The starting design is a nanobody that rests all three of its binding loops (CDRs) against a largely helical surface of the target, a DUF2513 domain-containing protein from Negativicutes.

Target sequence: MKLNYDLIREILFKIEEISDGYTNYESQSFVEECFPEYPNNVVLYHLKYLRQSKLIEPMDSDWIIDLTPQGHEYLNNIRTDTAWSQVKTKIQPLGSVALSVVAEVAKSLALSKLGL

Starting nanobody: QVQLVESGGGSVQAGGSLRLSCAASGKLLDSYIAGWFRQAPGKEREGVAALFVGSRETYYADSVKGRFTVSLDNAKNTVYLQMNSLKPEDTALYYCAALEQGYGYGSDDDGIFYWGQGTQVTVSA

Folding the sequences together gives this model.
């Protein structure tokens, strides 16, 4: 399944919003309650990808507890609509890329705003 | 809300060292990037060093690579800039800065910058 980077961003925002650091959310219930506009299998696919990418925890089950430190940093790099639009413009000519590539582009753009 | 106070500036001879400190009175650990900027008289402010607070990755302007080191002490809520092998061209007012995650107000925000008042560094030939 092709990665939907916009959906990934929305999933990370929702987990940040609902997480208290301790409560376990079942993935099927999370998908049905928070993303009813998507086919369940699409959202579940992206949740699996986020676990494999170490952006959400736990990584070895179907539960959702929280963003990892890496997940928080990734989200912060793309948090504003302006930042996200700039990242998407940079990654579009690269085709389908791993999330690690999106993260590196996002960091580079954040650094350029700091003059680095 | 974060308030930043720089200290450690002063006068040194070329080849000397200084360590700048930036004490935060708030949630520096919640900041997305912490960093240092400088402005020499008659020049634009330029980025010197940055630290991504989550990953602790550090980045430097080419003019200071290998000479300057940025670091974070979580216990003291303080960011440091260790400046070694100082040159006269490093003379500037040095600012600590923090970039906090943007709020959805206006949705076009690039994040919120917090700035200190600056500390003067003067390097004599």
């Amino acid at each position: 399944m092709k990665l939907n980077y916009d959906l990934i961003r929305e999933i990370l925002f929702k987990i940040e919003e609902i997480s208290d650091g301790y409560t376990n959310y079942e993935s099927q219930s999370f998908v049905e309650e928070c993303f009813p506009e998507y086919p369940n299998n699409v959202v579940l696919y992206h949740l699996k990808y986020l676990r494999q990418s170490k952006l959400i925890e736990p990584m070895d089950s179907d539960w959702i507890i929280d963003l990892t430190p890496q997940g928080h940093e990734y989200l912060n790099n793309i948090r504003t609509d302006t930042a996200w639009s700039q990242v998407k413009t940079k990654i579009q000519p690269l085709g389908s890329v791993a999330l690690s590539v999106v993260a590196e582009v996002a960091k580079s753009l954040a650094l350029s705003k700091l003059g680095l | 809300q974060v308030q930043l106070v720089e200290s450690g500036g002063g006068s040194v001879q070329a080849g000397g060292s200084l360590r700048l400190s930036c004490a935060a009175s708030g949630k520096l650990l919640d900041s997305y990037i912490a960093g240092w900027f400088r402005q020499a008289p008659g020049k634009e402010r330029e980025g010197v060093a940055a630290l991504f607070v989550g990953s602790r990755e550090t980045y430097y302007a080419d003019s200071v690579k290998g000479r300057f080191t940025v670091s974070l002490d979580n216990a003291k809520n303080t960011v440091y800039l260790q400046m070694n092998s100082l040159k006269p061209e490093d003379t500037a007012l040095y600012y600590c800065a923090a970039l906090e995650q943007g709020y959805g107000y206006g949705s076009d925000d690039d994040g919120i910058f917090y700035w200190g008042q600056g500390t003067q560094v003067t390097v004599s030939a």

Residues are numbered sequentially along each chain, without an antibody numbering scheme. The binder's I33, F37 and F113 gather around target L114, while its F52 lies against target E73, K107 and L111. Binder Y32 and S55 hydrogen-bond to target N77 and E73 respectively, and binder E57 and D110 form salt bridges with target K107 and K113. Every structure and outcome here is computed, and none has been confirmed by experiment. Each step makes replacements in the incumbent, the best design so far.

Problem: What does F52W, a larger aromatic ring in CDR2, do to the starting design?

Solution: Predicted binding is reduced, so F52 stays. Tryptophan still meets target K107 and L111 but no longer rests on E73. Nearby binder residues pick up contacts, while the salt bridge from binder D110 to target K113 disappears. The double ring may be too bulky to settle as phenylalanine does.

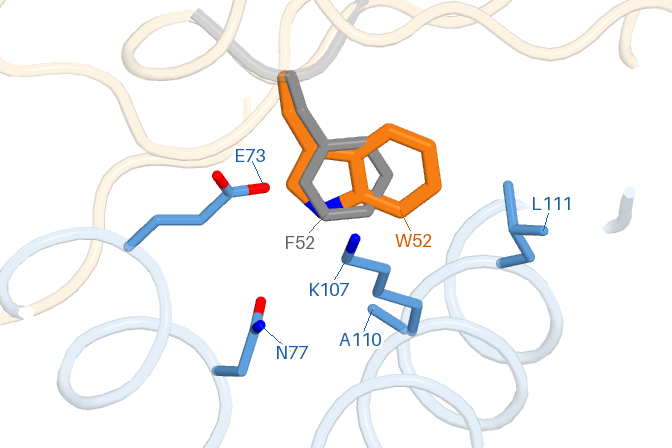
F52W beside target E73, N77, K107, A110 and L111, with the old side chain gray, the new one orange and target residues blue. These views use one predicted model apiece and draw its polar contacts as dashes; only those that persist from model to model count as bonds in the text.

Problem: How does the design respond to Y32E, which puts an acid in CDR1?

Solution: Predicted binding is essentially unchanged, and the incumbent stands. Tyrosine touched target N76 and N77, whereas glutamate finds no lasting partner. The binder shifts, losing its S55 hydrogen bonds and D110 salt bridge but bringing its L99 against target L114. The tyrosine seems dispensable, perhaps because the new pose compensates.

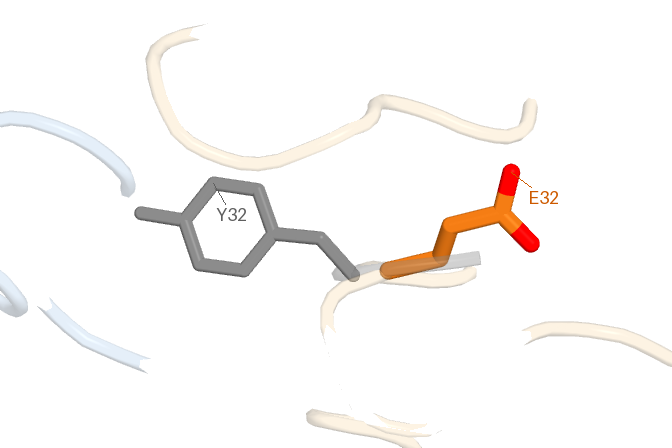
Y32E, with the old binder overlaid on the new pose and no target residue near enough to draw.

Problem: What follows from F52Y, which adds only a hydroxyl to the CDR2 ring?

Solution: The variant is a poorer predicted binder and is set aside. Tyrosine keeps the contacts with target E73, K107 and L111 and adds a hydrogen bond to N77, while binder Y32 loses its packing against that asparagine. Burying the hydroxyl may cost more than the new bond repays.

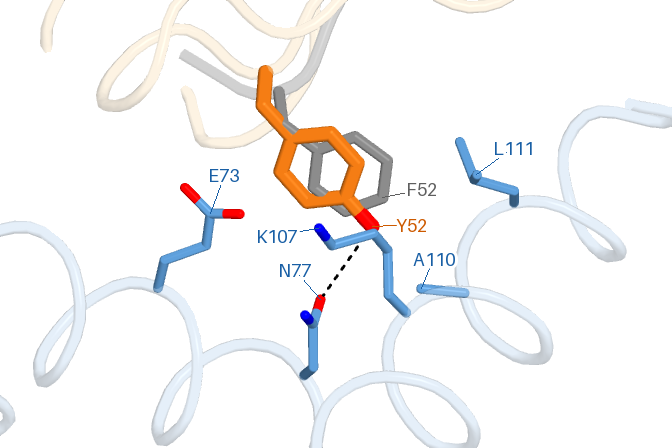
F52Y among target E73, N77, K107, A110 and L111.

Problem: How do G54A in CDR2 and Y105R in CDR3 fare together?

Solution: Predicted binding is improved, and both enter the incumbent. Alanine's methyl rests on target E73, which glycine only grazed. Where tyrosine had no stable contact, arginine forms a salt bridge with target E10 and lies against F13 and D81, despite the nearby positive charge of target R9. Reaching this new patch plausibly helps, though the step cannot divide the credit between the replacements.

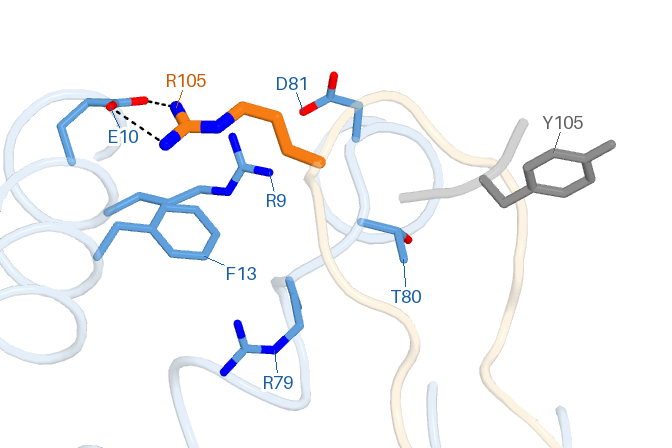
Y105R with target R9, E10, F13, R79, T80 and D81, the old binder overlaid on the new pose.

Problem: What happens with S31N in CDR1 and Y103V in CDR3?

Solution: The calculation favors the pair, and both are carried forward. Asparagine just brushes target N76, where serine had no regular partner, and neither residue at binder position 103 holds a contact. Elsewhere, the backbone of binder D30 gains a hydrogen bond to target N76, binder F52 and A54 reach target A110 and H72 respectively, and binder Y32 lets go of N76 and N77. The benefit may be indirect, arising from how the loops settle.

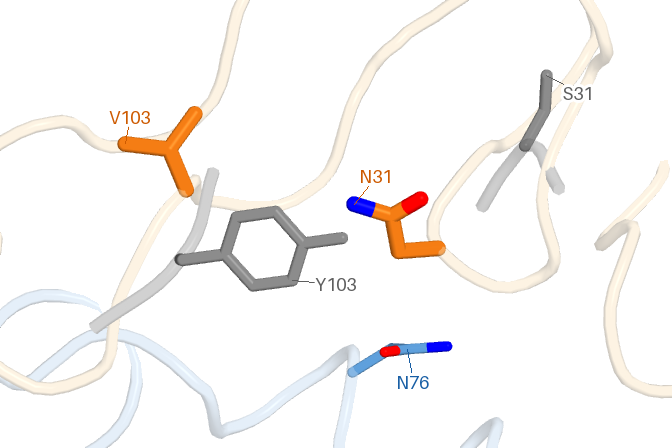
Y103V and S31N, shown with target N76.

Problem: What is the effect of I33P in CDR1 combined with Y59D in CDR2?

Solution: Predicted binding is weaker, and neither is kept. Proline touches target L114, as isoleucine did. Aspartate retains target L111 but loses the hydrogen bond and packing that tyrosine made with K107. Binder A50 and A54 gain contacts, while D30 loses its bond to target N76. Either proline's backbone restriction or the shortened side chain at 59 could be responsible.

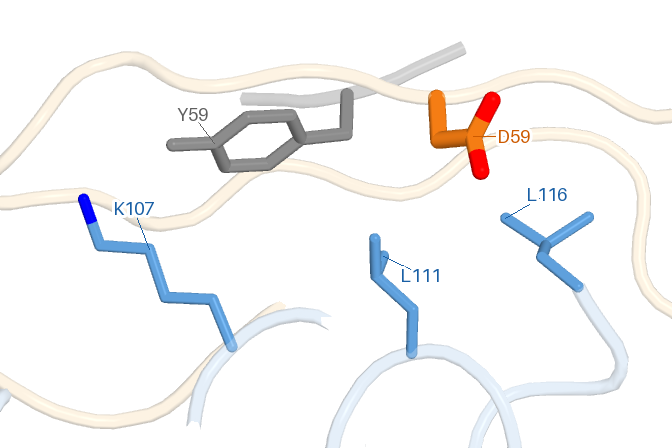
Y59D near target K107, L111 and L116.

Problem: Does G104D, an acid in place of a CDR3 glycine, make a difference?

Solution: This design is predicted to bind better and becomes the incumbent. Both residues merely skim target R79 and T80, so the contacts do not explain the gain. Aspartate might restrain the loop or feel a distant attraction to R79, but no salt bridge appears.

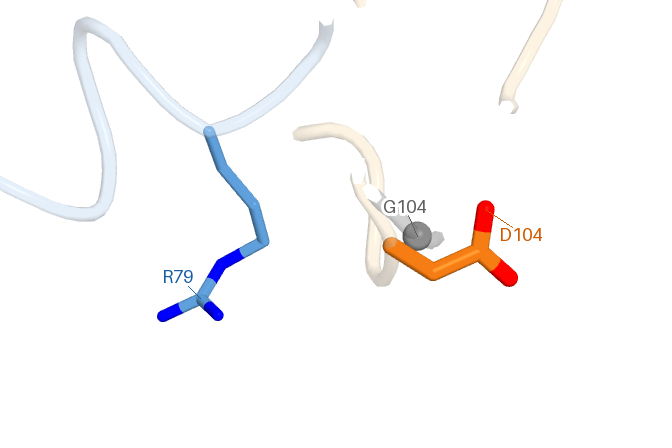
G104D next to target R79.

Problem: Where do the branched side chains of A54T in CDR2 and R105I in CDR3 lead?

Solution: Predicted binding is greatly reduced, so A54 and R105 remain. Threonine keeps alanine's contact with target H72 but loses E73. Isoleucine still touches target F13, yet the salt bridge to E10 and a backbone-to-backbone hydrogen bond with D81 are gone. Losing these polar links is a likely cost, although the threonine may contribute too.

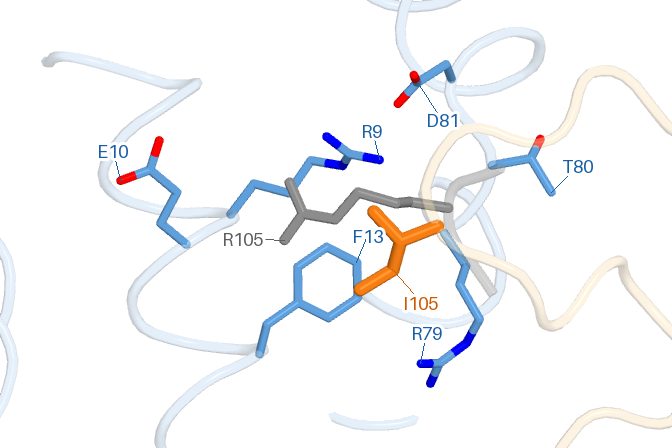
R105I facing target R9, E10, F13, R79, T80 and D81.

Problem: What comes of S55T, one extra methyl group in CDR2?

Solution: Predicted binding is stronger, and T55 joins the incumbent. Threonine preserves serine's hydrogen bond and packing with target E73 and also reaches P69 and Q70, although binder A54 parts from target H72. The methyl appears to fill spare room while leaving the hydroxyl at work.

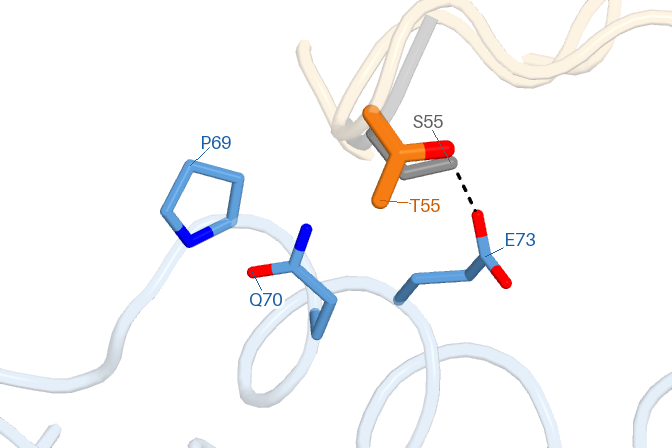
S55T against target P69, Q70 and E73.

Problem: What if T55S in CDR2 is paired with Q101K in CDR3?

Solution: The pair is strongly disfavored by the calculation and is dropped. Serine holds on to target E73 but gives up P69 and Q70. Glutamine lay against target N76 and hydrogen-bonded to N77, whereas lysine only grazes these and A110. The previous step already shows serine to be the poorer choice, and the size of this loss suggests that lysine adds a penalty.

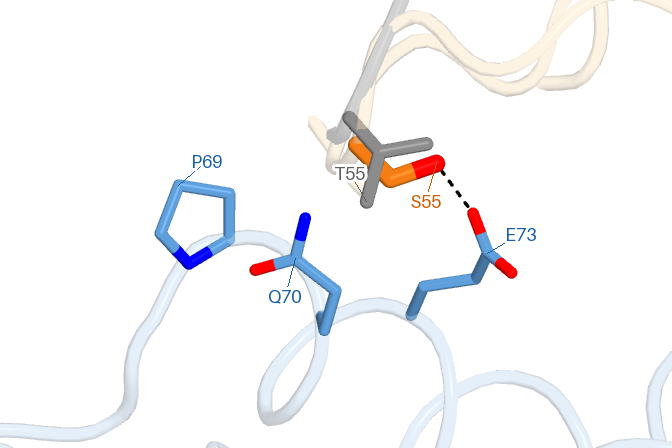
T55S with target P69, Q70 and E73.

Problem: How does L29G, which removes a CDR1 side chain, affect the design?

Solution: Predicted binding stays about the same, and the incumbent keeps L29. Neither leucine nor glycine has a persistent contact with the target, which probably explains the indifference.

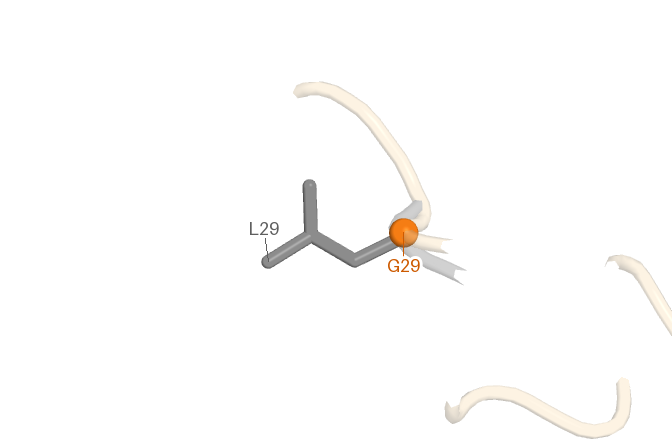
L29G, with no target residue close enough to show.

Problem: What results from Q101I and F113D, both in CDR3?

Solution: The variant is a far poorer predicted binder and is not retained. Isoleucine trades glutamine's contacts with target N76 and N77 for A110, and aspartate loses phenylalanine's hold on target L114. The pose shifts: binder L99 moves onto L114, among other new contacts, but binder F52 leaves target E73 and A110, and binder D30 loses its hydrogen bond. A charge likely suits the nonpolar cluster around L114 badly, though its effect cannot be separated from the loss of glutamine.

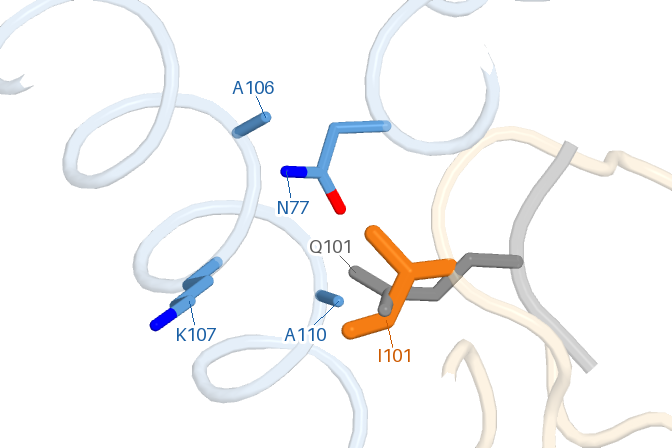
Q101I with target N77, A106, K107 and A110, the old binder superimposed on the new pose.

Problem: How do the CDR3 replacements Q101R and V103S compare with the incumbent?

Solution: They are predicted to bind worse, so Q101 and V103 stay. Arginine maintains the contacts with target N76 and N77 and adds a salt bridge to E73, while serine, like valine, hardly reaches target R79. However, binder T55 loses its hydrogen bond to E73 and its contact with target Q70, and binder F52 separates from target K107. Arginine may compete with T55 for the same glutamate, although serine could also alter the loop.

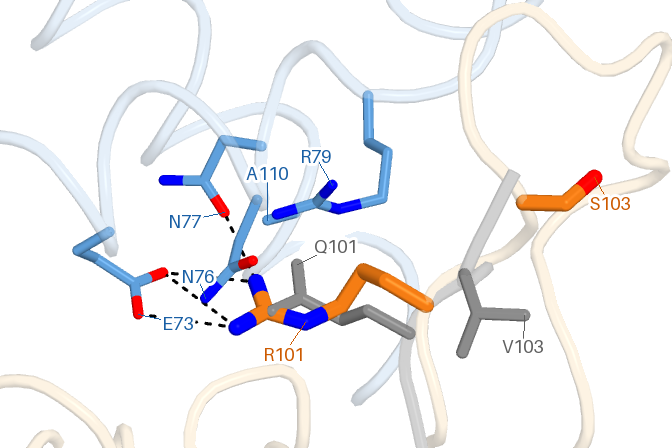
Q101R and V103S near target E73, N76, N77, R79 and A110.

Problem: What does F52S, a small polar residue in CDR2, bring?

Solution: Predicted binding is much weaker, and phenylalanine remains. Its ring spanned target E73, K107, A110 and L111, whereas serine offers only a hydrogen bond to E73. Binder Y59 also loses its hydrogen bond to K107, though binder F113 gains contact with target K113. Taken with tryptophan and tyrosine, this suggests a site suited to a nonpolar ring of phenylalanine's size.

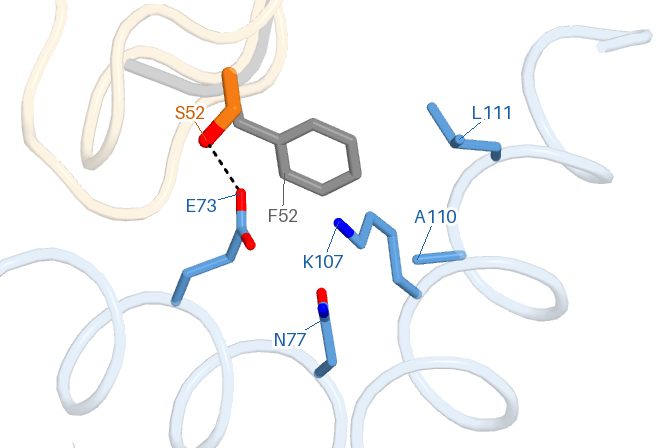
F52S amid target E73, N77, K107, A110 and L111.

Problem: How does the design take Y59N in CDR2 with S107E in CDR3?

Solution: There is no clear change in predicted binding, and neither is adopted. Asparagine keeps tyrosine's contact with target L111 but loses the hydrogen bond and packing with target K107. At binder position 107, serine and glutamate alike only brush target T80. The tyrosine's link to the lysine therefore looks expendable, unless the glutamate masks its loss.

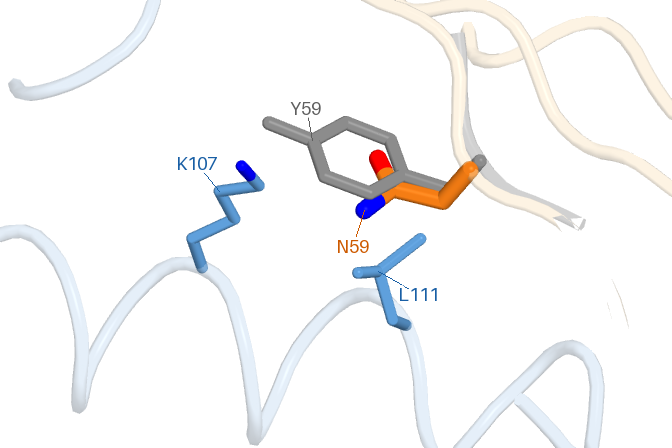
Y59N beside target K107 and L111.

Problem: What do the neighboring CDR2 replacements A54S and T55R do?

Solution: Predicted binding is sharply reduced, leaving the incumbent in place. Serine scarcely meets target E73, where alanine sat snugly. Arginine gives up threonine's packing and hydrogen bond for glancing contact with target E73 and K107, and binder F52 also loses E73. Close fit here seems to matter more than an opposite charge, though either replacement could drive the loss.

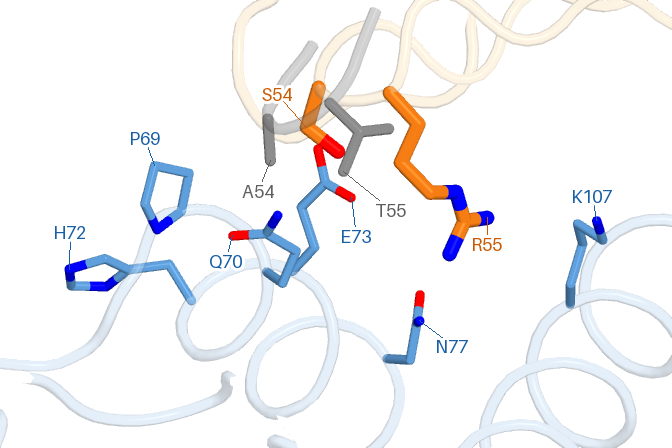
T55R and A54S with target P69, Q70, H72, E73, N77 and K107.

The best design overall is the incumbent formed at the S55T step, carrying S31N, G54A, S55T, Y103V, G104D and Y105R. It is predicted to bind far better than the start, and its interface is modelled with confidence.

Final nanobody: QVQLVESGGGSVQAGGSLRLSCAASGKLLDNYIAGWFRQAPGKEREGVAALFVATRETYYADSVKGRFTVSLDNAKNTVYLQMNSLKPEDTALYYCAALEQGVDRGSDDDGIFYWGQGTQVTVSA

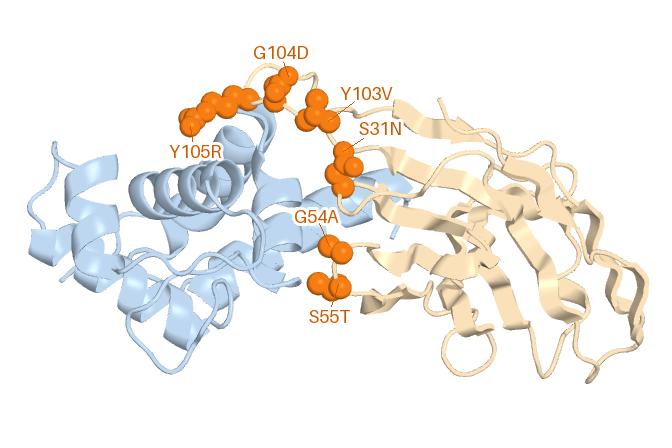
The final complex, with the target pale blue, the binder pale orange and side chains that differ from the start as orange spheres.

Against this target, the predictions favor a nonpolar core with well-fitted polar contacts around it. In the core, binder F52 covers target E73, K107, A110 and L111, and the hydrophobic binder residues I33, F37 and F113 surround target L114. Beside target E73, the preferred binder residues are compact: alanine at 54 and threonine at 55, which supplies both packing and a hydrogen bond. A neutral amide at binder 101 suits target N76 and N77, and arginine at binder 105 reaches target E10, F13 and D81, although both positions are varied only in pairs. Binder D104 and the N31 and V103 pair are also favored despite little direct contact.

The predictions argue against enlarging, hydroxylating or removing the ring at binder 52. They also disfavor combinations that put proline at 33, a long side chain at 55, a positive charge at 101, isoleucine at 105 or an acid at 113. An added hydrogen bond or salt bridge does not ensure stronger predicted binding, particularly when CDR2 loses its fit around target E73.